# Designing a nanobody against a fungal ankyrin repeat protein

The target is an ankyrin repeat protein from the sordariomyceta group of fungi, and the sequence used may be just one domain of it.

Target sequence: MADLRNGPEQDQEHEGAKPSELIIEACRRNNTELLNSVIEECSSPEAAAKLLNEARSVLGNYAYHEAAANGHYEIIDLLLDQEGFECDPINKREGDTPLHSAVRWVNEQGSENQEYGISLIDMMLEAGSDPKIRNKAKLKAADLVNPRNTELRDLIQKAEYVLQNQGDFIDAEEEEDEGPTGSNSDSDFDEEPTNGKKR

The binder is a nanobody (VHH), numbered sequentially along its chain rather than by an antibody scheme.

Starting sequence: QVQLQESGGGLVQAGGSLRLSCAASGTTLSDNNNGWYRQAPGKERELVAGIRIFGITNYADSVKSRFTISRDNAKNTVYLQMNSLKPEDTAVYYCAAFDPHNGGNYYWGQGTQVTVSS

Modelled complex:
Amino acid sequence: MADLRNGPEQDQEHEGAKPSELIIEACRRNNTELLNSVIEECSSPEAAAKLLNEARSVLGNYAYHEAAANGHYEIIDLLLDQEGFECDPINKREGDTPLHSAVRWVNEQGSENQEYGISLIDMMLEAGSDPKIRNKAKLKAADLVNPRNTELRDLIQKAEYVLQNQGDFIDAEEEEDEGPTGSNSDSDFDEEPTNGKKR
Amino acid sequence: QVQLQESGGGLVQAGGSLRLSCAASGTTLSDNNNGWYRQAPGKERELVAGIRIFGITNYADSVKSRFTISRDNAKNTVYLQMNSLKPEDTAVYYCAAFDPHNGGNYYWGQGTQVTVSS
Repeated sequence: MADLRNGPEQDQEHEGAKPSELIIEACRRNNTELLNSVIEECSSPEAAAKLLNEARSVLGNYAYHEAAANGHYEIIDLLLDQEGFECDPINKREGDTPLHSAVRWVNEQGSENQEYGISLIDMMLEAGSDPKIRNKAKLKAADLVNPRNTELRDLIQKAEYVLQNQGDFIDAEEEEDEGPTGSNSDSDFDEEPTNGKKR
Repeated sequence: QVQLQESGGGLVQAGGSLRLSCAASGTTLSDNNNGWYRQAPGKERELVAGIRIFGITNYADSVKSRFTISRDNAKNTVYLQMNSLKPEDTAVYYCAAFDPHNGGNYYWGQGTQVTVSS
């Protein structure tokens, strides 16, 4: 294991294998071993979370975007296991959350990956991704879903509904064209489906 | 070695009820998406009911309001309660689990026959 010239570093343009560059590479390639090794070298869980939350690609994607854009269930599961890991960073180019990036990935998949893709999105939502965040194009993750994928859209929209109704009786989004806010009896929060977020 | 074992099938009159059980070993069902599929002679296998890792359920249109899927995590068992059974529900019923790790893996039981007589 002494050969470092063709070793684990893939992108050496900026100065060898900095921890942030290793994190991005691990997330891009589903390399759980590499990601764990970087985490284990951190002095504390807080230091690991900070490093994971701050790591960015040169294009302005955070680690979570890279994992989500490539559909990597195992890396995402690992990231979400880290206490203090942030679920909704915003990338530079699109203004996307990682949930947006995951939906874009699912849209590119064939039907054989439908269960995998739904499971990926379900995990991200359960861990606290906010499906109501809009990107630069003013689109929520559900707005990006391929129209034929009604199952995925329903999953995300149910999460939106649960989040919107937790502790709040107002349905006041930015759009008040019809203004139905204040109708507490019509939207009894106690009757919501059981698919709420779990923590 | 993941094993799924169905039970509870049999012969029942139209309008009757059955409860299918699927006990698992070698995996924790709550870490999987779980489902019941059925296959009638000459037909393709179809999803009947599913329950996802975090509890969301879904049903085929032909069984909505009549069938209920549930999971008992303490017993590592998934159930399908089938009410108001019809002759067209006659099929072999299979329990399935989908583990999304490692690119996704399906596990299947051997099936249990359900026969609904008119």

The target's site is helical and rich in acidic residues: E74, D77, E115, D122, E126 and E151. Among them lie Y73, Y116, I118, M123 and L155, along with S119 and K158. All structures and binding effects described here come from prediction, with no laboratory measurement behind them.

In the starting binder, N33 in CDR1 hydrogen-bonds to the target, CDR2 contributes R52 and F54, and CDR3 contributes F98, P100, H101 and N102. Each variant is compared with the parent sequence, the best design up to that point.

## R to H at position 52, F to L at position 54, G to M at position 104

The binder's R52 forms salt bridges with target E115 and E151 and rests on I118. Its F54 lies against target D122, M123 and E126, while G104 grazes Y116.

Checked in silico, this variant looks like a large downgrade, with no reliable bound pose. Losing a positive charge beside two glutamates may contribute, but the three mutations cannot be separated.

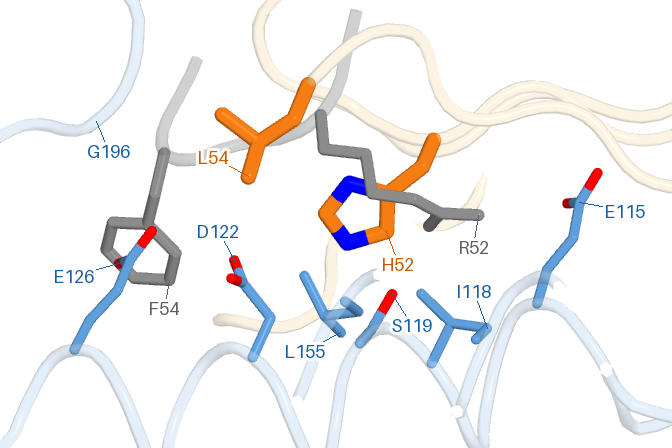
R to H at position 52 and F to L at position 54, with old side chains gray, new ones orange, and target residues, including E115, I118 and D122, blue. The close-ups each come from a single predicted structure, whose polar contacts are dashed; only those that persist from model to model count as bonds in the text.

## N to S at position 33

The binder's N33 hydrogen-bonds to target E115 and S119.

The variant's affinity is estimated to be higher, and it becomes the parent sequence. S33 only brushes target E115, S119 and D122, but the pose shifts. Binder R52 and I53 now lie against D122, and I53 adds a backbone hydrogen bond to it, while F54 leaves M123. The smaller side chain probably lets CDR2 settle more favorably.

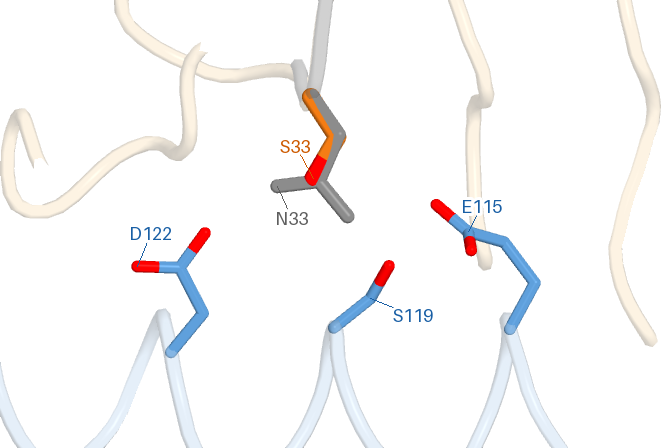
N to S at position 33, with target E115, S119 and D122.

## S to D at position 33, H to Y at position 101

The binder's S33 lightly contacts target E115, S119 and D122. Its H101 rests on target Y73 and hydrogen-bonds to D77.

Bearing these mutations, the binder is predicted to bind far less strongly, and its placement becomes uncertain. An aspartate near E115 and D122 could be repelled, although neither change is tested alone.

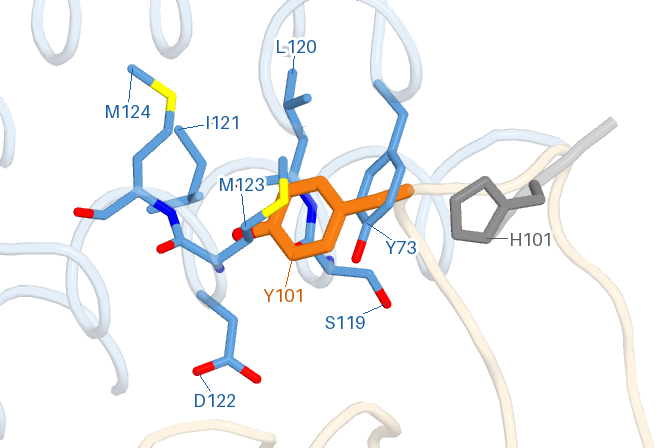
H to Y at position 101, with target Y73, S119 and M123.

## S to D at position 33, R to L at position 52, H to Y at position 101

Binder S33 and H101 start with the contacts just described. R52 pairs with target E115 and E151 and lies against I118, D122 and L155.

The computed outcome is a greatly destabilized complex with no dependable pose. Adding a negative charge and removing a positive one plausibly suits this acidic surface poorly.

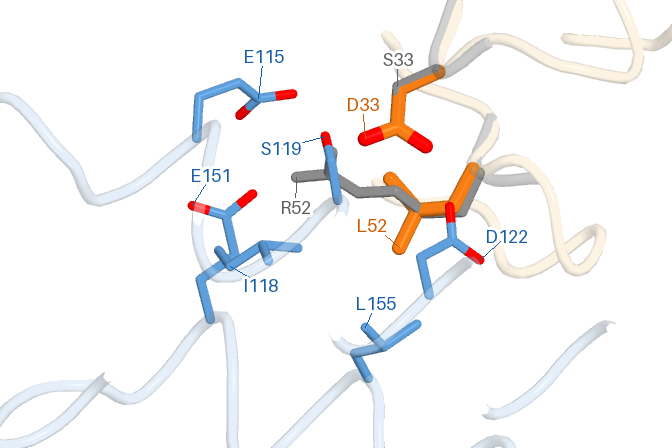
R to L at position 52 and S to D at position 33, with target E115, D122 and E151.

## F to W at position 98

The binder's F98, in CDR3, sits against target E115, Y116 and S119.

With this single change, predicted affinity falls sharply and no convincing pose remains. Tryptophan is still aromatic, so its larger double ring may simply not fit.

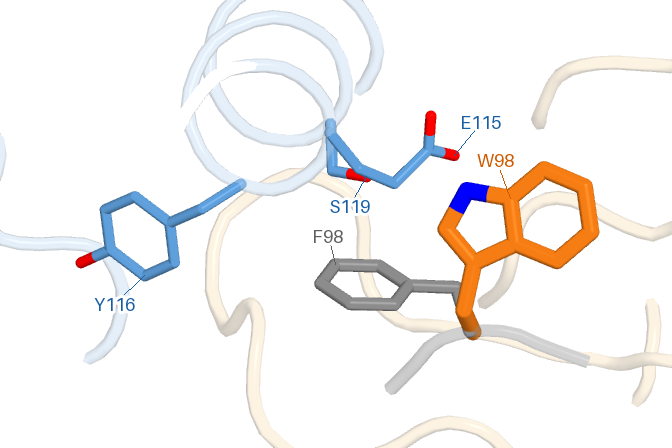
F to W at position 98, with target E115, Y116 and S119.

## R to L at position 52, I to T at position 56

Binder R52 supplies the salt bridges to target E115 and E151, and I56 rests on target L155 and K158.

Relative to the parent sequence, the modelled association is much weaker, and the binder has no settled position. The two glutamates lose their charged partner with nothing to replace it, a likely cost, though threonine may also play a part.

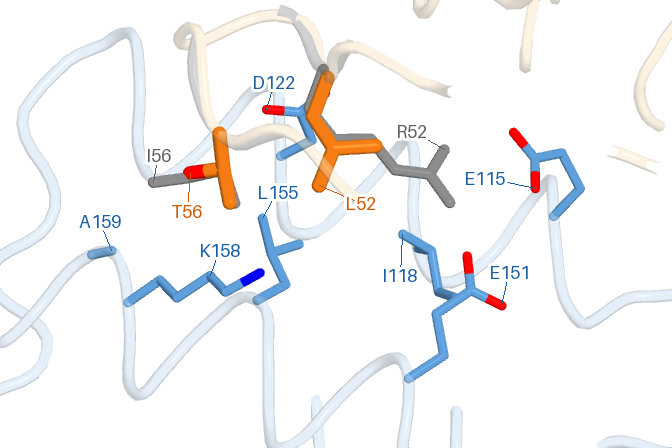
R to L at position 52 and I to T at position 56, with target E115, E151, L155 and K158.

## F to L at position 98

Here leucine replaces the binder ring that contacts target E115, Y116 and S119.

In silico, this looks like a major downgrade, without a trustworthy pose. Leucine is hydrophobic but smaller and has no flat face. Together with the tryptophan result, this suggests that the position needs phenylalanine's particular size and shape.

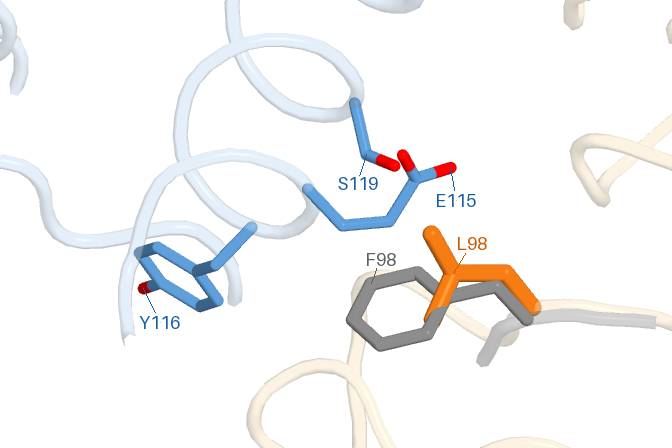
F to L at position 98, with target E115, Y116 and S119.

## G to R at position 55, P to R at position 100, G to F at position 103

Binder G55 has no steady target contact. P100 sits on target Y73 and S119, and G103 skims E74 and Y116.

Affinity is estimated to be far below the parent's, and no pose is well supported. Glycine and proline shape loops, so replacing three such residues may distort the binder. Added positive charge is apparently not enough by itself.

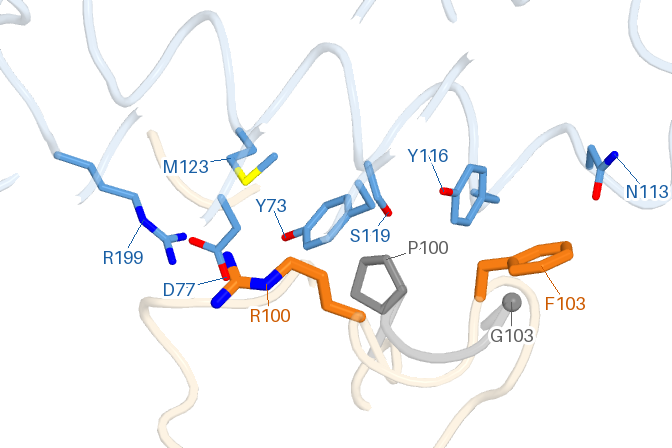
P to R at position 100 and G to F at position 103, with target Y73, Y116 and S119.

## F to N at position 98, G to Y at position 104

Binder F98 lies on target E115, Y116 and S119, and G104 just reaches Y116.

This variant is expected to bind much less strongly and gives no reliable complex. Losing the phenyl ring could account for that, given the single mutations at position 98, so we learn little about Y104.

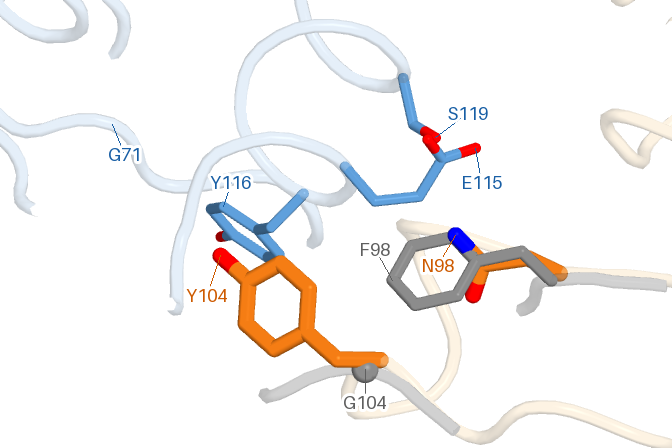
F to N at position 98 and G to Y at position 104, with target E115, Y116 and S119.

## H to W at position 101, N to H at position 102

Binder H101 contacts target Y73 and hydrogen-bonds to D77. N102 makes a backbone hydrogen bond to target E74.

The predicted result is severe destabilization, leaving the pose undetermined. Tryptophan may be too bulky or poorly shaped to bond with D77, but its effect is not isolated.

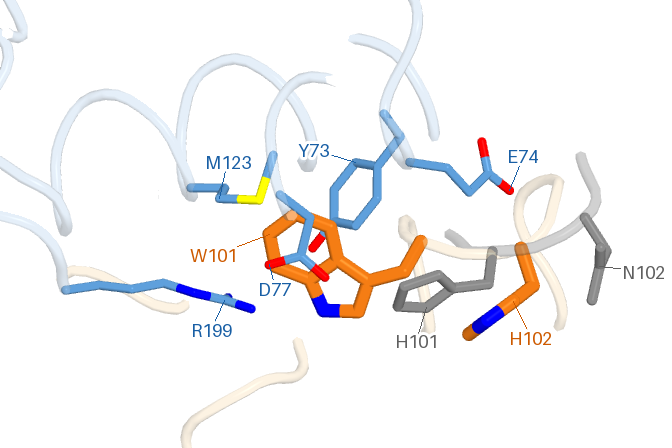
H to W at position 101 and N to H at position 102, with target Y73, E74 and D77.

## F to L at position 98, N to T at position 105

Binder F98 contacts target E115, Y116 and S119, whereas N105 makes no lasting contact.

Computed affinity drops steeply, again without a credible pose. Leucine at position 98 does this alone, and T105 does not rescue it.

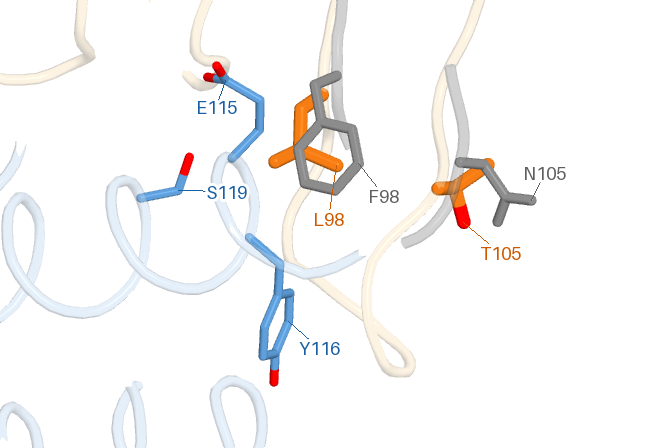
F to L at position 98 and N to T at position 105, with target E115, Y116 and S119.

## R to F at position 52, I to F at position 53, T to R at position 57

Binder R52 pairs with target E115 and E151. I53 rests on target D122 and E126, with a backbone hydrogen bond to D122, and T57 makes one to K158.

The association is predicted to weaken greatly, with no clear binding arrangement. Two new rings may crowd CDR2, and R57 may be badly placed to replace the salt bridges.

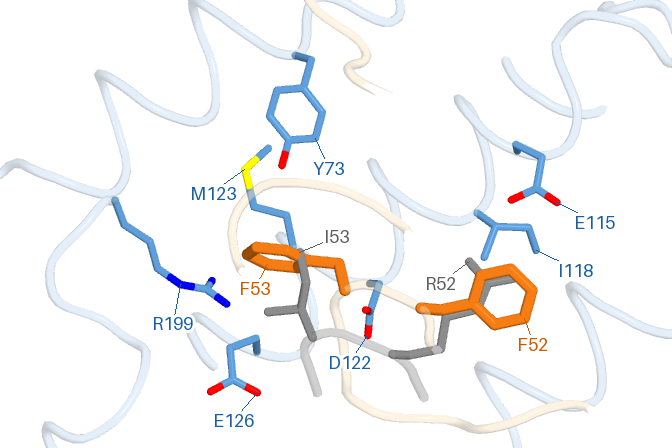
R to F at position 52 and I to F at position 53, with target E115, I118, D122 and E126.

## H to Y at position 101, Y to W at position 106

Binder H101 lies on target Y73 and hydrogen-bonds to D77, while Y106 only grazes E115.

Checked in silico, the pair looks like an upgrade, and both mutations enter the parent sequence. Y101 keeps histidine's contacts and adds target E74, and W106 rests against E115. The pose shifts, returning binder F54 to M123 while I53 loses its contacts with D122 and E126.

The larger rings probably cover more surface, though the credit cannot be divided. Both earlier variants with Y101 also carried D33, which strengthens the suspicion against that aspartate.

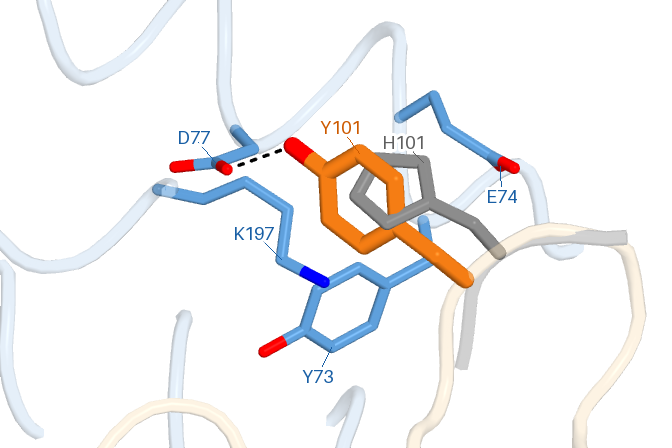
H to Y at position 101, with target Y73, E74 and D77.

## F to Y at position 54, I to T at position 56, N to R at position 58

Binder F54 lies against target D122, M123 and E126. I56 now only brushes D122, L155 and K158, and N58 has no steady contact.

Estimated affinity is far lower than the parent's, and the pose is unresolved. The parent's contacts do not explain so large a loss.

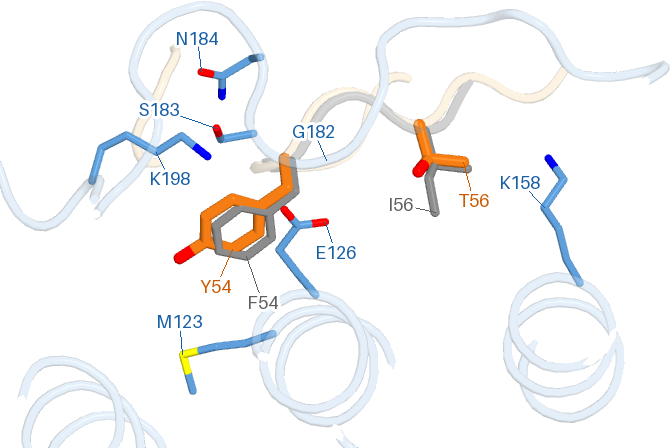
F to Y at position 54 and I to T at position 56, with target M123, E126 and K158.

## R to L at position 52, F to Y at position 54, N to R at position 58

In the current parent, binder R52 rests on target I118 and D122 and forms a salt bridge only with E151. F54 covers D122, M123 and E126, and N58 remains unengaged.

Bearing these mutations, the binder is predicted to bind more strongly, and all three are carried forward. In a shifted pose, L52 keeps the contacts with I118 and D122, and Y54 keeps those of phenylalanine. R58 forms salt bridges with both E115 and E151.

Arginine's two jobs appear to be divided, with leucine providing the packing and R58 the charge. That would explain why L52 fares badly in variants without R58. The previous variant also has Y54 and R58, so its trouble may come from T56 or from keeping two arginines near the same glutamates.

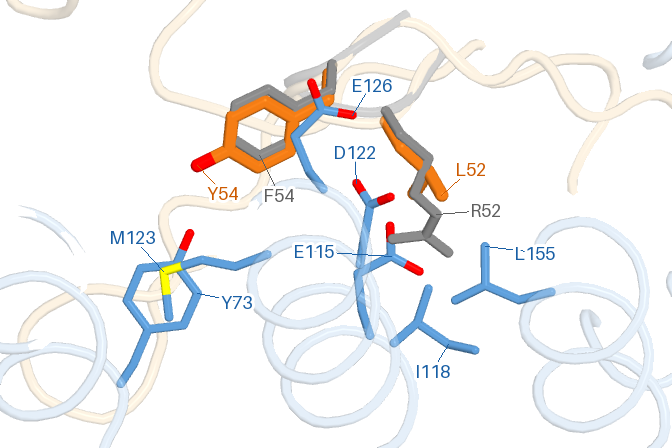
F to Y at position 54 and R to L at position 52, with target I118, D122, M123 and E126.

## I to G at position 56, N to Y at position 102

Binder I56 lightly touches target D122, L155 and K158, and N102 makes its backbone hydrogen bond to E74.

The modelled complex is about as stable as before, so the parent sequence stays. The pose shifts, G56 makes no steady contact, and Y102 keeps the bond to E74. Neither original side chain seems essential here, as we might expect for a glancing contact and a backbone bond.

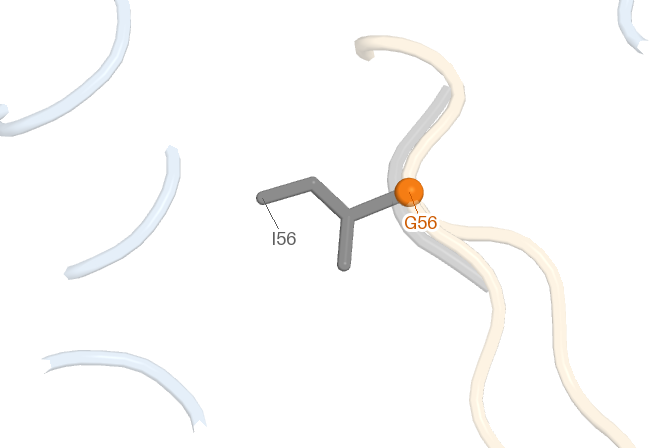
I to G at position 56.

## What the predictions favor

The best design carries S33, L52, Y54, R58, Y101 and W106. It is predicted to bind far better than the starting sequence, with a confidently modelled interface.

Final sequence: QVQLQESGGGLVQAGGSLRLSCAASGTTLSDNSNGWYRQAPGKERELVAGILIYGITRYADSVKSRFTISRDNAKNTVYLQMNSLKPEDTAVYYCAAFDPYNGGNWYWGQGTQVTVSS

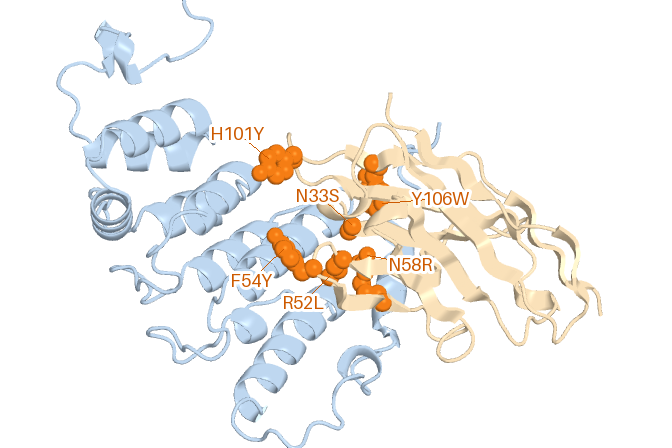
The whole final complex, with the target pale blue, the binder pale orange, and side chains that differ from the start as orange spheres.

The predictions favor a binder that covers this site with rings and places a positive charge by target E115 and E151. Binder R58 supplies that charge, leaving hydrophobic L52 against target I118 and D122, and aromatic Y54 across D122, M123 and E126. Position 33 suits a small, neutral serine, which hydrogen-bonds to E115 in the final complex.

In CDR3, the clearest preference is for F98 against target E115 and Y116. P100 rests on Y73 and S119, Y101 combines ring packing on Y73 and E74 with a hydrogen bond to D77, and W106 lies on E115. Position 102 makes a backbone bond to E74 and appears to accept either asparagine or tyrosine.

The single mutations argue against making position 98 larger or nonaromatic. Less certainly, since the evidence comes from combined mutations, the predictions disfavor an acid at position 33, bulky replacements for the loop glycines and proline, and removing R52 without another arginine placed to meet the target's glutamates.